Interviewer: The target is a SnoaL-like domain-containing protein from Nocardiopsis, possibly just one domain of it, and the starting design is a 92-residue minibinder.

Target: MLDRDELQDFLDAYGRELVSGDLDRVAARYTYPVCVVGEEATLALSAPGELKATLGRTARRYQERGVTDLALELRGVEELTDHLVWVDVRRAARASDGKEILVEGRRYLLRVADSSCMICVVVPTGPA

Starting design: KKEINNMNNEELKKEIDESLAKLKSMLKEAEKEGDEEMAALVKRSLEFFKRLFKFFPAKDYDSPKEMLQHKLESLRDLIEELEKAKEEAKKQ

The predicted pose of the binder on its target:
């Protein structure tokens, strides 16, 4: 079971990899299949290539808007079982001067085992 | 190979068409060789591309250009994954 500091460390690493465009490392943090659940549709991703195809839009938007940092702030934790944890996250994309350019909410369902942590479900929760 | 950020809409559309033709060619090649596993992977990638852009309709983009850029990037990522799978199968 990961504690709150370990969950935050996971989110910090994810944010660094996403903003740097290291999408192979980002994709490795997901279990497959993974579901992205929007208000009108669900997108099931069965392989890392499908995840990278999905994330390319986000990485492009960050680059075009001058984003140099992505802060993923853990706002809530709900342990459903010993191995399934919902986390409520505030994602703040920041310019080099610290200005928050884009802020979005996400809920992630994490599967946690020993020292591993994998994303199983993503729910965009809209602008924060 | 020109960076996606530096392409205009006409160049993006051309590259998208070529990438889709490449996927269709990979499918025909796999079927001709009797490679059922690769054929299924290519079909899956074509289906996923359709589902991806249903999930992100035109209204979700800031511009038509942004949507074309995402389409091309997605196709390149999918093709790269299929080529890796083909190379891994050769090692088996």
């Amino acid at each position: 079971m990961l504690d709150r500091d370990e969950l935050q460390d996971f989110l910090d690493a994810y944010g660094r990899e996403l903003v740097s465009g290291d999408l192979d490392r980002v994709a490795a943090r997901y279990t497959y299949p993974v579901c992205v659940v929007g208000e009108e549709a669900t997108l099931a991703l069965s392989a890392p290539g499908e995840l990278k195809a999905t994330l390319g839009r986000t990485a492009r938007r960050y680059q075009e808007r001058g984003v140099t940092d992505l802060a993923l702030e853990l706002r809530g934790v709900e342990e459903l079982t010993d191995h399934l944890v919902w986390v409520d996250v505030r994602r703040a994309a920041r310019a080099s001067d610290g200005k928050e350019i884009l802020v979005e909410g996400r809920r992630y369902l994490l599967r946690v085992a020993d020292s591993s942590c994998m994303i199983c479900v993503v729910v965009p929760t809209g602008p924060a | 190979k020109k960076e996606i950020n530096n392409m205009n809409n006409e160049e993006l559309k051309k590259e998208i068409d070529e990438s889709l033709a490449k996927l269709k060619s990979m499918l025909k090649e796999a079927e001709k060789e009797g490679d059922e596993e690769m054929a299924a992977l290519v079909k899956r990638s074509l289906e996923f591309f359709k589902r991806l852009f249903k999930f992100f309709p035109a209204k979700d983009y800031d511009s038509p250009k942004e949507m074309l850029q995402h389409k091309l990037e997605s196709l390149r990522d999918l093709i790269e994954e299929l080529e890796k799978a083909k190379e891994e199968a050769k090692k088996q």

How does the binder sit?

Designer: Its second and third helices, with the loop between them, do most of the touching. Binder Phe48, Leu52 and Phe55 cover a patch where target strands meet a helix. The loop and third helix follow that target helix past Ala53, Arg57 and Arg60. All structures and outcomes here are computed predictions, plausible but unverified by measurement.

Interviewer: With Arg44Tyr, in the binder's second helix, does it become less sticky toward the target?

Designer: Yes, it is predicted to be far less sticky, so the starting design remains the working design. Arginine hydrogen-bonds to target Ser46 and forms a salt bridge with Glu50. Tyrosine keeps only the hydrogen bond, and its neutral ring probably suits that acidic neighbour poorly.

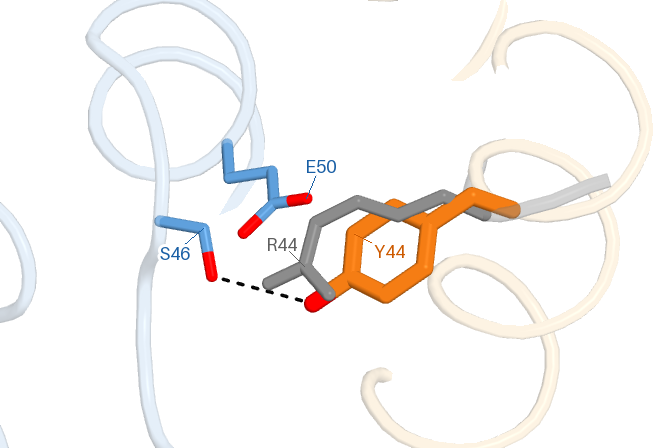
Arg44Tyr beside target Ser46 and Glu50, with the old side chain gray, the new one orange and target residues blue. Here and below, any dashes link polar atoms that lie close in one sampled model; the text goes by what most predictions agree on, which may be fewer bonds.

Interviewer: Would Tyr61Asp, in the connecting loop, make the binder better?

Designer: Probably not; it looks far worse. Tyrosine lies against target Arg57, and with aspartate the model finds no reliable placement for the binder. An opposite charge may be a poor substitute for a broad ring against arginine.

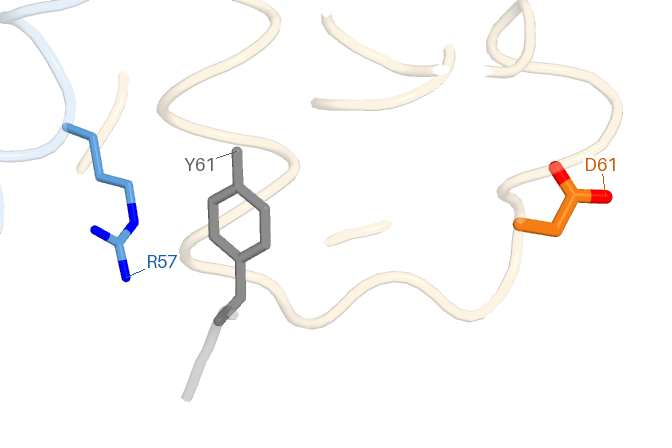
Tyr61Asp overlaid on the earlier pose, with target Arg57.

Interviewer: Up, down or flat: binding after Leu52Lys, in the second helix?

Designer: Sharply down, in the prediction. Leucine nestles against target Ala53 and Thr54, whereas the lysine design has no dependable pose. The likely cost is burying a charge where nothing compensates for it.

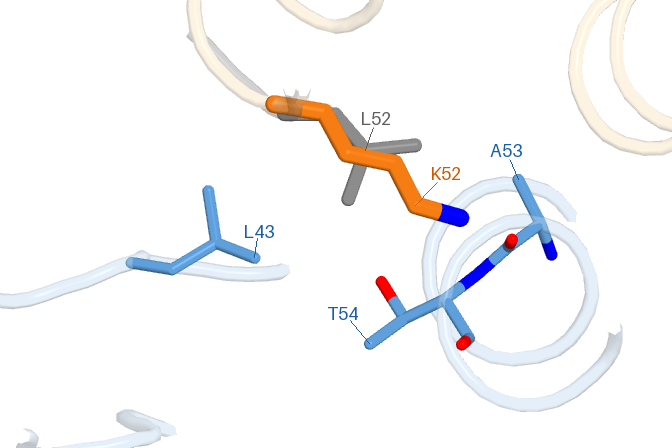
Leu52Lys overlaid on the earlier pose, near target Leu43, Ala53 and Thr54.

Interviewer: After Asn5Lys near the amino terminus and His70Phe in the third helix, does the binder attach better?

Designer: No, it is expected to attach much less well. Lysine gives up asparagine's hydrogen bond to target Arg60 and only grazes Glu64. Phenylalanine still rests on Arg57 but cannot make histidine's hydrogen bond to the Ala53 backbone. Contacts shift elsewhere too, and neither replacement can be blamed alone.

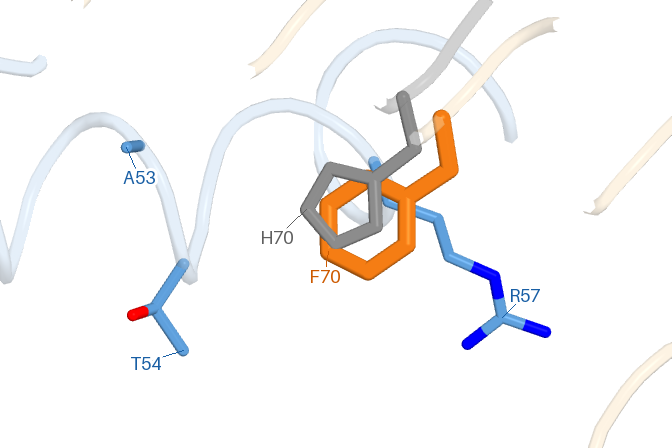
His70Phe with target Ala53, Thr54 and Arg57.

Interviewer: Does Asn5Trp make the association less stable?

Designer: Yes, the model has it less stable. Tryptophan leans on target Arg60 instead of hydrogen-bonding to it, and binder Arg44 loses its links to Ser46 and Glu50. The bulky ring may nudge the whole binder out of position.

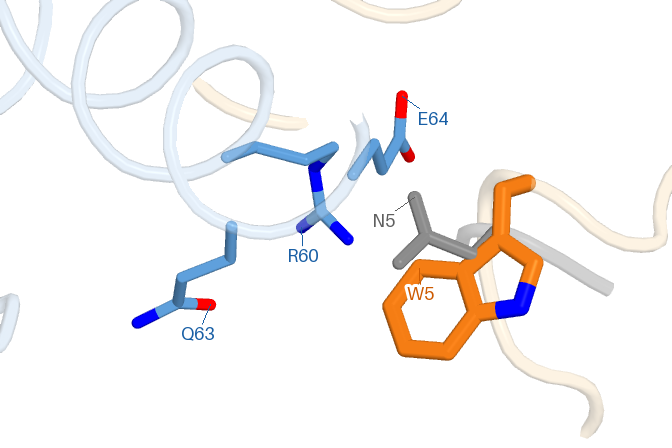
Asn5Trp near target Arg60, Gln63 and Glu64.

Interviewer: Is the binder less sticky with Ser74Ala, in the third helix?

Designer: No, it is predicted to be stickier, and this becomes the working design. Serine touches target Ala53 and hydrogen-bonds to its backbone; alanine keeps just the touch. Alanine favors helices and offers a nonpolar face to Ala53, which plausibly outweighs the lost bond.

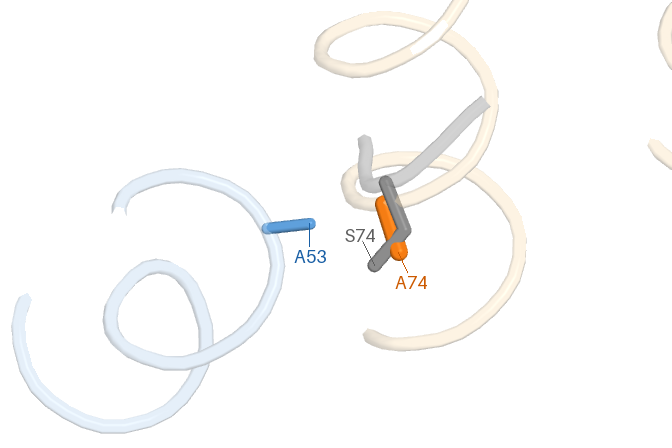
Ser74Ala facing target Ala53.

Interviewer: Would Phe48Arg in the second helix, with Gln69Trp in the third, improve it?

Designer: Probably not; it looks much worse. Phenylalanine sits against target Leu43, Leu45 and Glu50, and glutamine against Arg60. With both replaced, the binder's position is uncertain. A charge beside those leucines is a reasonable suspect, but the tryptophan could also be responsible.

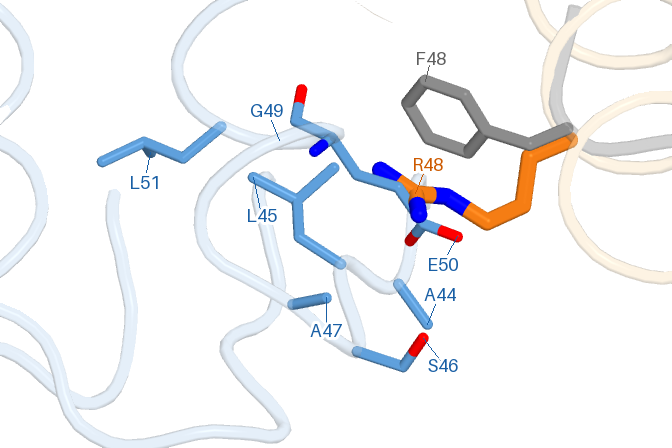
Phe48Arg overlaid on the earlier pose, along the target stretch from Ala44 to Leu51.

Interviewer: Does binding go up, down or stay flat after Arg44Lys?

Designer: Predicted binding goes down, though less than with tyrosine. Lysine keeps the hydrogen bond to target Ser46 but, despite its charge, misses Glu50. Arginine's longer reach and forked tip seem better suited to spanning both.

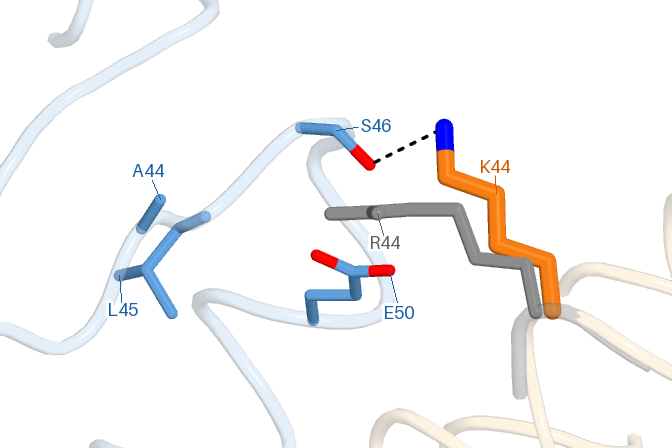
Arg44Lys with target Ala44, Leu45, Ser46 and Glu50.

Interviewer: After Asp77Tyr, in the third helix, does the binder attach better than before?

Designer: Yes, it is expected to attach better, so Tyr77 joins Ala74 in the working design. Aspartate touches target Lys52 and Ala53; tyrosine keeps those and extends to Leu23. The ring probably helps by covering more nonpolar surface. Binder Glu81 also gains a salt bridge with Lys52.

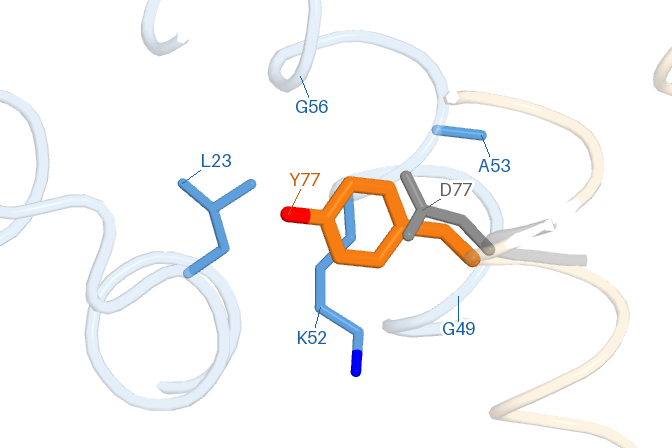
Asp77Tyr among target Leu23, Gly49, Lys52, Ala53 and Gly56.

Interviewer: Does Asn5Asp destabilize the association?

Designer: No, computed stability is about the same, and Asn5 stays. The hydrogen bond to target Arg60 becomes a salt bridge, but the new negative charge also sits near Glu64. Attraction and repulsion may cancel.

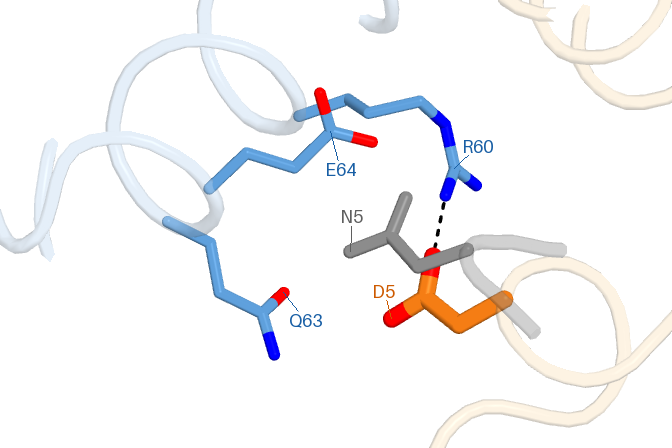
Asn5Asp near target Arg60, Gln63 and Glu64.

Interviewer: With Tyr77Phe, does the binder lose stickiness?

Designer: No, it is predicted to be about equally sticky, and tyrosine stays. Phenylalanine meets the same target residues, Leu23, Lys52 and Ala53. That suggests the ring does the work and the hydroxyl is dispensable.

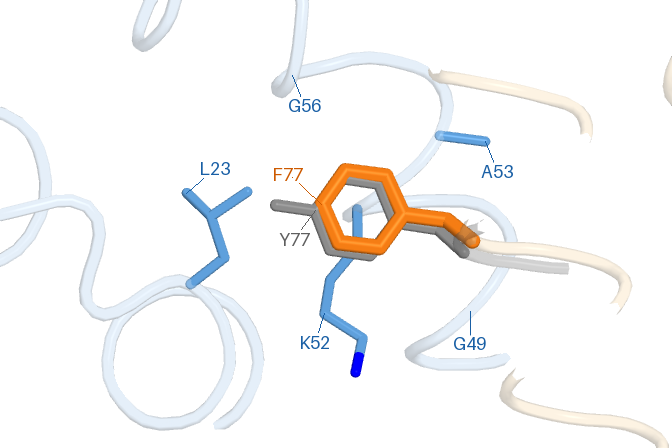
Tyr77Phe among target Leu23, Gly49, Lys52, Ala53 and Gly56.

Interviewer: Would Phe48Tyr make the binder better?

Designer: Probably not; it looks far worse. Tyrosine retains the contacts with target Leu43, Leu45 and Glu50, and adds hydrogen bonds to Thr54 and the Glu50 backbone, while binder Arg44 loses its salt bridge. Those contacts hardly explain so large a drop. Perhaps the hydroxyl is costly to fit into a snug, mostly nonpolar space.

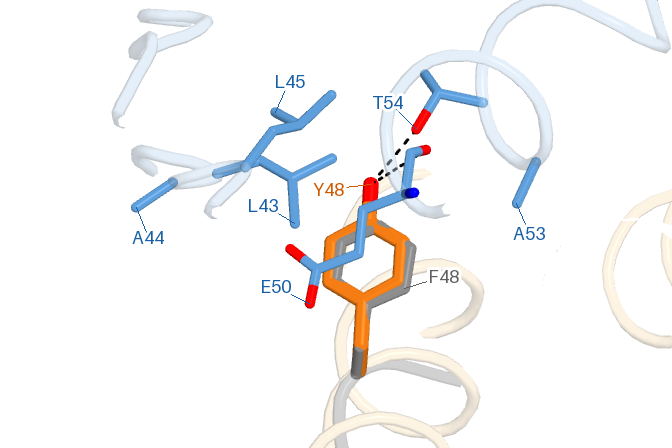
Phe48Tyr with target Leu43, Leu45, Glu50 and Thr54.

Interviewer: Up, down or flat after Phe48Asn?

Designer: Modelled binding is down, though less steeply than with tyrosine. Asparagine reaches target Glu50 but neither Leu43 nor Leu45, and binder Phe55 slips off Thr42. A small polar group probably leaves the leucines poorly covered, though it may be easier to accommodate than an enlarged ring.

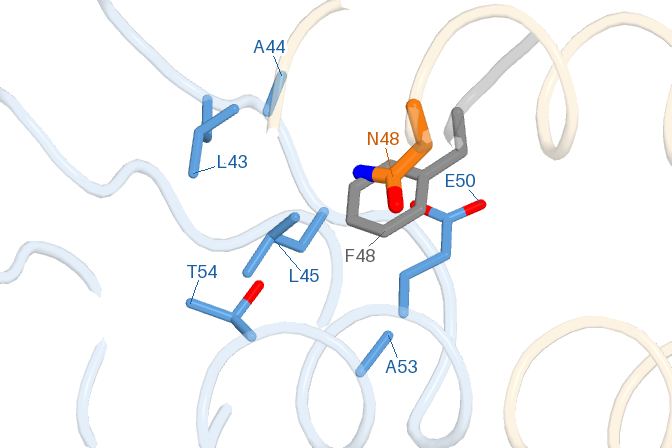
Phe48Asn with target Leu43, Leu45, Glu50 and Thr54.

Interviewer: Does the binder attach better with Lys54Asn in the second helix and Asp62Glu in the loop?

Designer: No, predicted attachment is about as before, so neither is kept. Binder position 54 has no lasting target contact either way. Aspartate pairs with target Arg61 and Arg65, glutamate only with Arg65. Binder Arg44 also loses its bridge to Glu50, so that bridge alone probably cannot explain the earlier results at position 44.

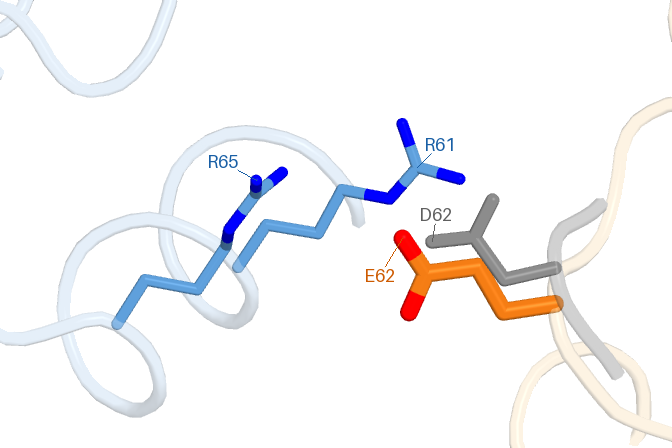
Asp62Glu beside target Arg61 and Arg65.

Interviewer: Does Phe55Ile, in the second helix, make the association less stable?

Designer: Yes, it is computed to be less stable. Phenylalanine spreads over target Val36, Gly38, Ala41, Thr42 and Leu43, while isoleucine reaches only Ala41 and Leu43. New contacts from binder Arg51 and Glu80 do not make up for it. The patch appears to need breadth as well as a nonpolar side chain.

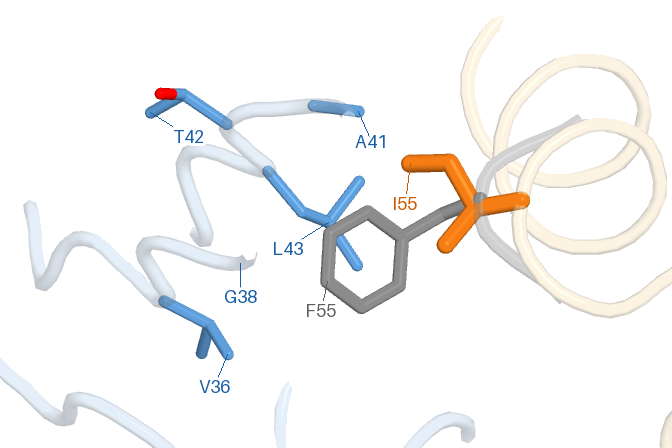
Phe55Ile over target Val36, Gly38, Ala41, Thr42 and Leu43.

Interviewer: With Phe48Tyr and Leu52Asn together, is the binder less sticky?

Designer: Yes, far less, by prediction. The original pair covers target Leu43, Leu45, Glu50, Ala53 and Thr54; the more polar pair yields no trustworthy pose. Tyr48 is already damaging alone, so asparagine's share is unclear.

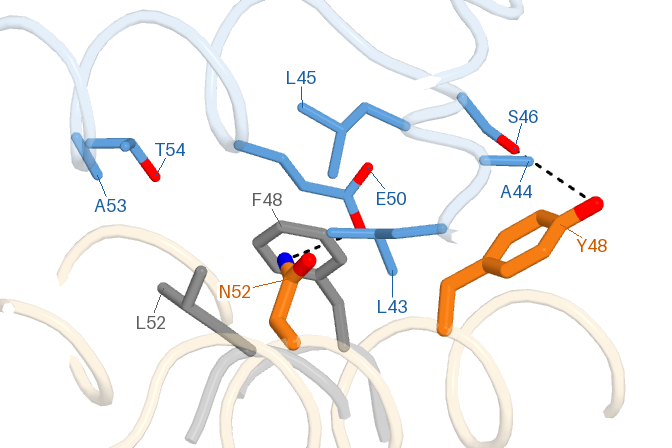
Phe48Tyr and Leu52Asn near target Leu43, Leu45, Glu50, Ala53 and Thr54.

Interviewer: Would Asn5Gln be an improvement?

Designer: Probably not; it looks unchanged, and asparagine stays. Glutamine lets go of target Arg60 and merely brushes Glu64. The hydrogen bond from this position therefore seems to matter little, and tryptophan's trouble is more likely its bulk.

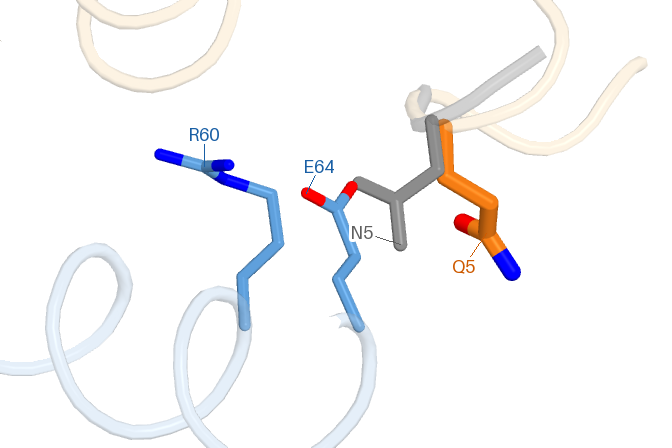
Asn5Gln near target Arg60 and Glu64.

Interviewer: Up, down or flat with Glu66Asp and Glu81Ser, both in the third helix?

Designer: Predicted binding is up, and both enter the working design. Glu66 forms salt bridges with target Arg57 and Arg61; the shorter aspartate tucks against Arg57 and pairs with it and Arg60. At position 81, serine gives up the bridge to Lys52 and scarcely reaches Gly49. A closer fit among the arginines may help, but the credit cannot be divided between the replacements.

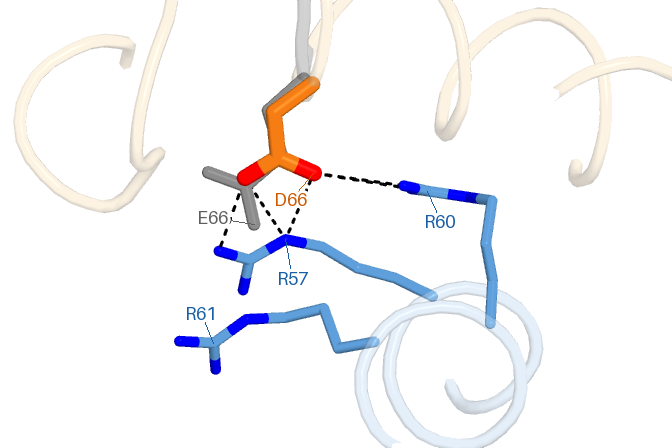
Glu66Asp with target Arg57, Arg60 and Arg61.

Interviewer: After Leu52Gln in the second helix and Leu78Phe in the third, does the binder attach better?

Designer: No, it is expected to attach far less well. Both leucines touch target Ala53, with Leu52 also on Thr54 and Leu78 on Glu50. Replacing them leaves no convincing pose. Polarity at 52 would fit the lysine result, but crowding at 78 may contribute.

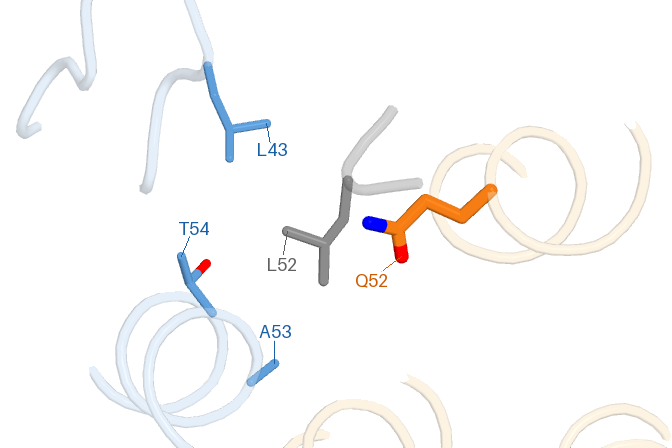
Leu52Gln overlaid on the earlier pose, near target Leu43, Ala53 and Thr54.

Interviewer: Which design comes out best overall?

Designer: The one carrying Glu66Asp, Ser74Ala, Asp77Tyr and Glu81Ser, all in the third helix. It is predicted to be far better than the start, with a confidently modelled interface.

Final design: KKEINNMNNEELKKEIDESLAKLKSMLKEAEKEGDEEMAALVKRSLEFFKRLFKFFPAKDYDSPKDMLQHKLEALRYLIESLEKAKEEAKKQ

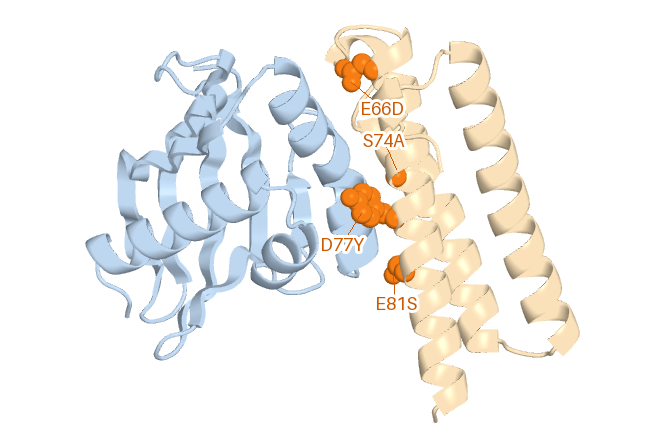
The whole final complex, target pale blue and binder pale orange, with side chains that differ from the start as orange spheres.

Interviewer: What does this target want from a binder?

Designer: The predictions favor a closely fitted nonpolar core: binder Phe48 on target Leu43 and Leu45, Leu52 on Ala53 and Thr54, and broad Phe55 across the patch from Val36 to Leu43. Beside it, they favor small Ala74 against Ala53 and an aromatic ring at 77, tyrosine or phenylalanine, reaching Leu23.

Around that core, they favor binder Arg44 near target Glu50 and Tyr61 against Arg57. Acidic binder residues at 62, 66 and 73 meet the target's arginines, although Asp66 is supported only together with Ser81. His70 and Leu78 are sensible to keep, though neither is replaced on its own. Binder position 5 tolerates asparagine, aspartate or glutamine.

They argue against polar or charged groups at 48 and 52, smaller side chains in place of the rings at 55 and 61, and tryptophan at 5. An added hydrogen bond or salt bridge is no guarantee here; shape and nonpolar coverage look like the better guides.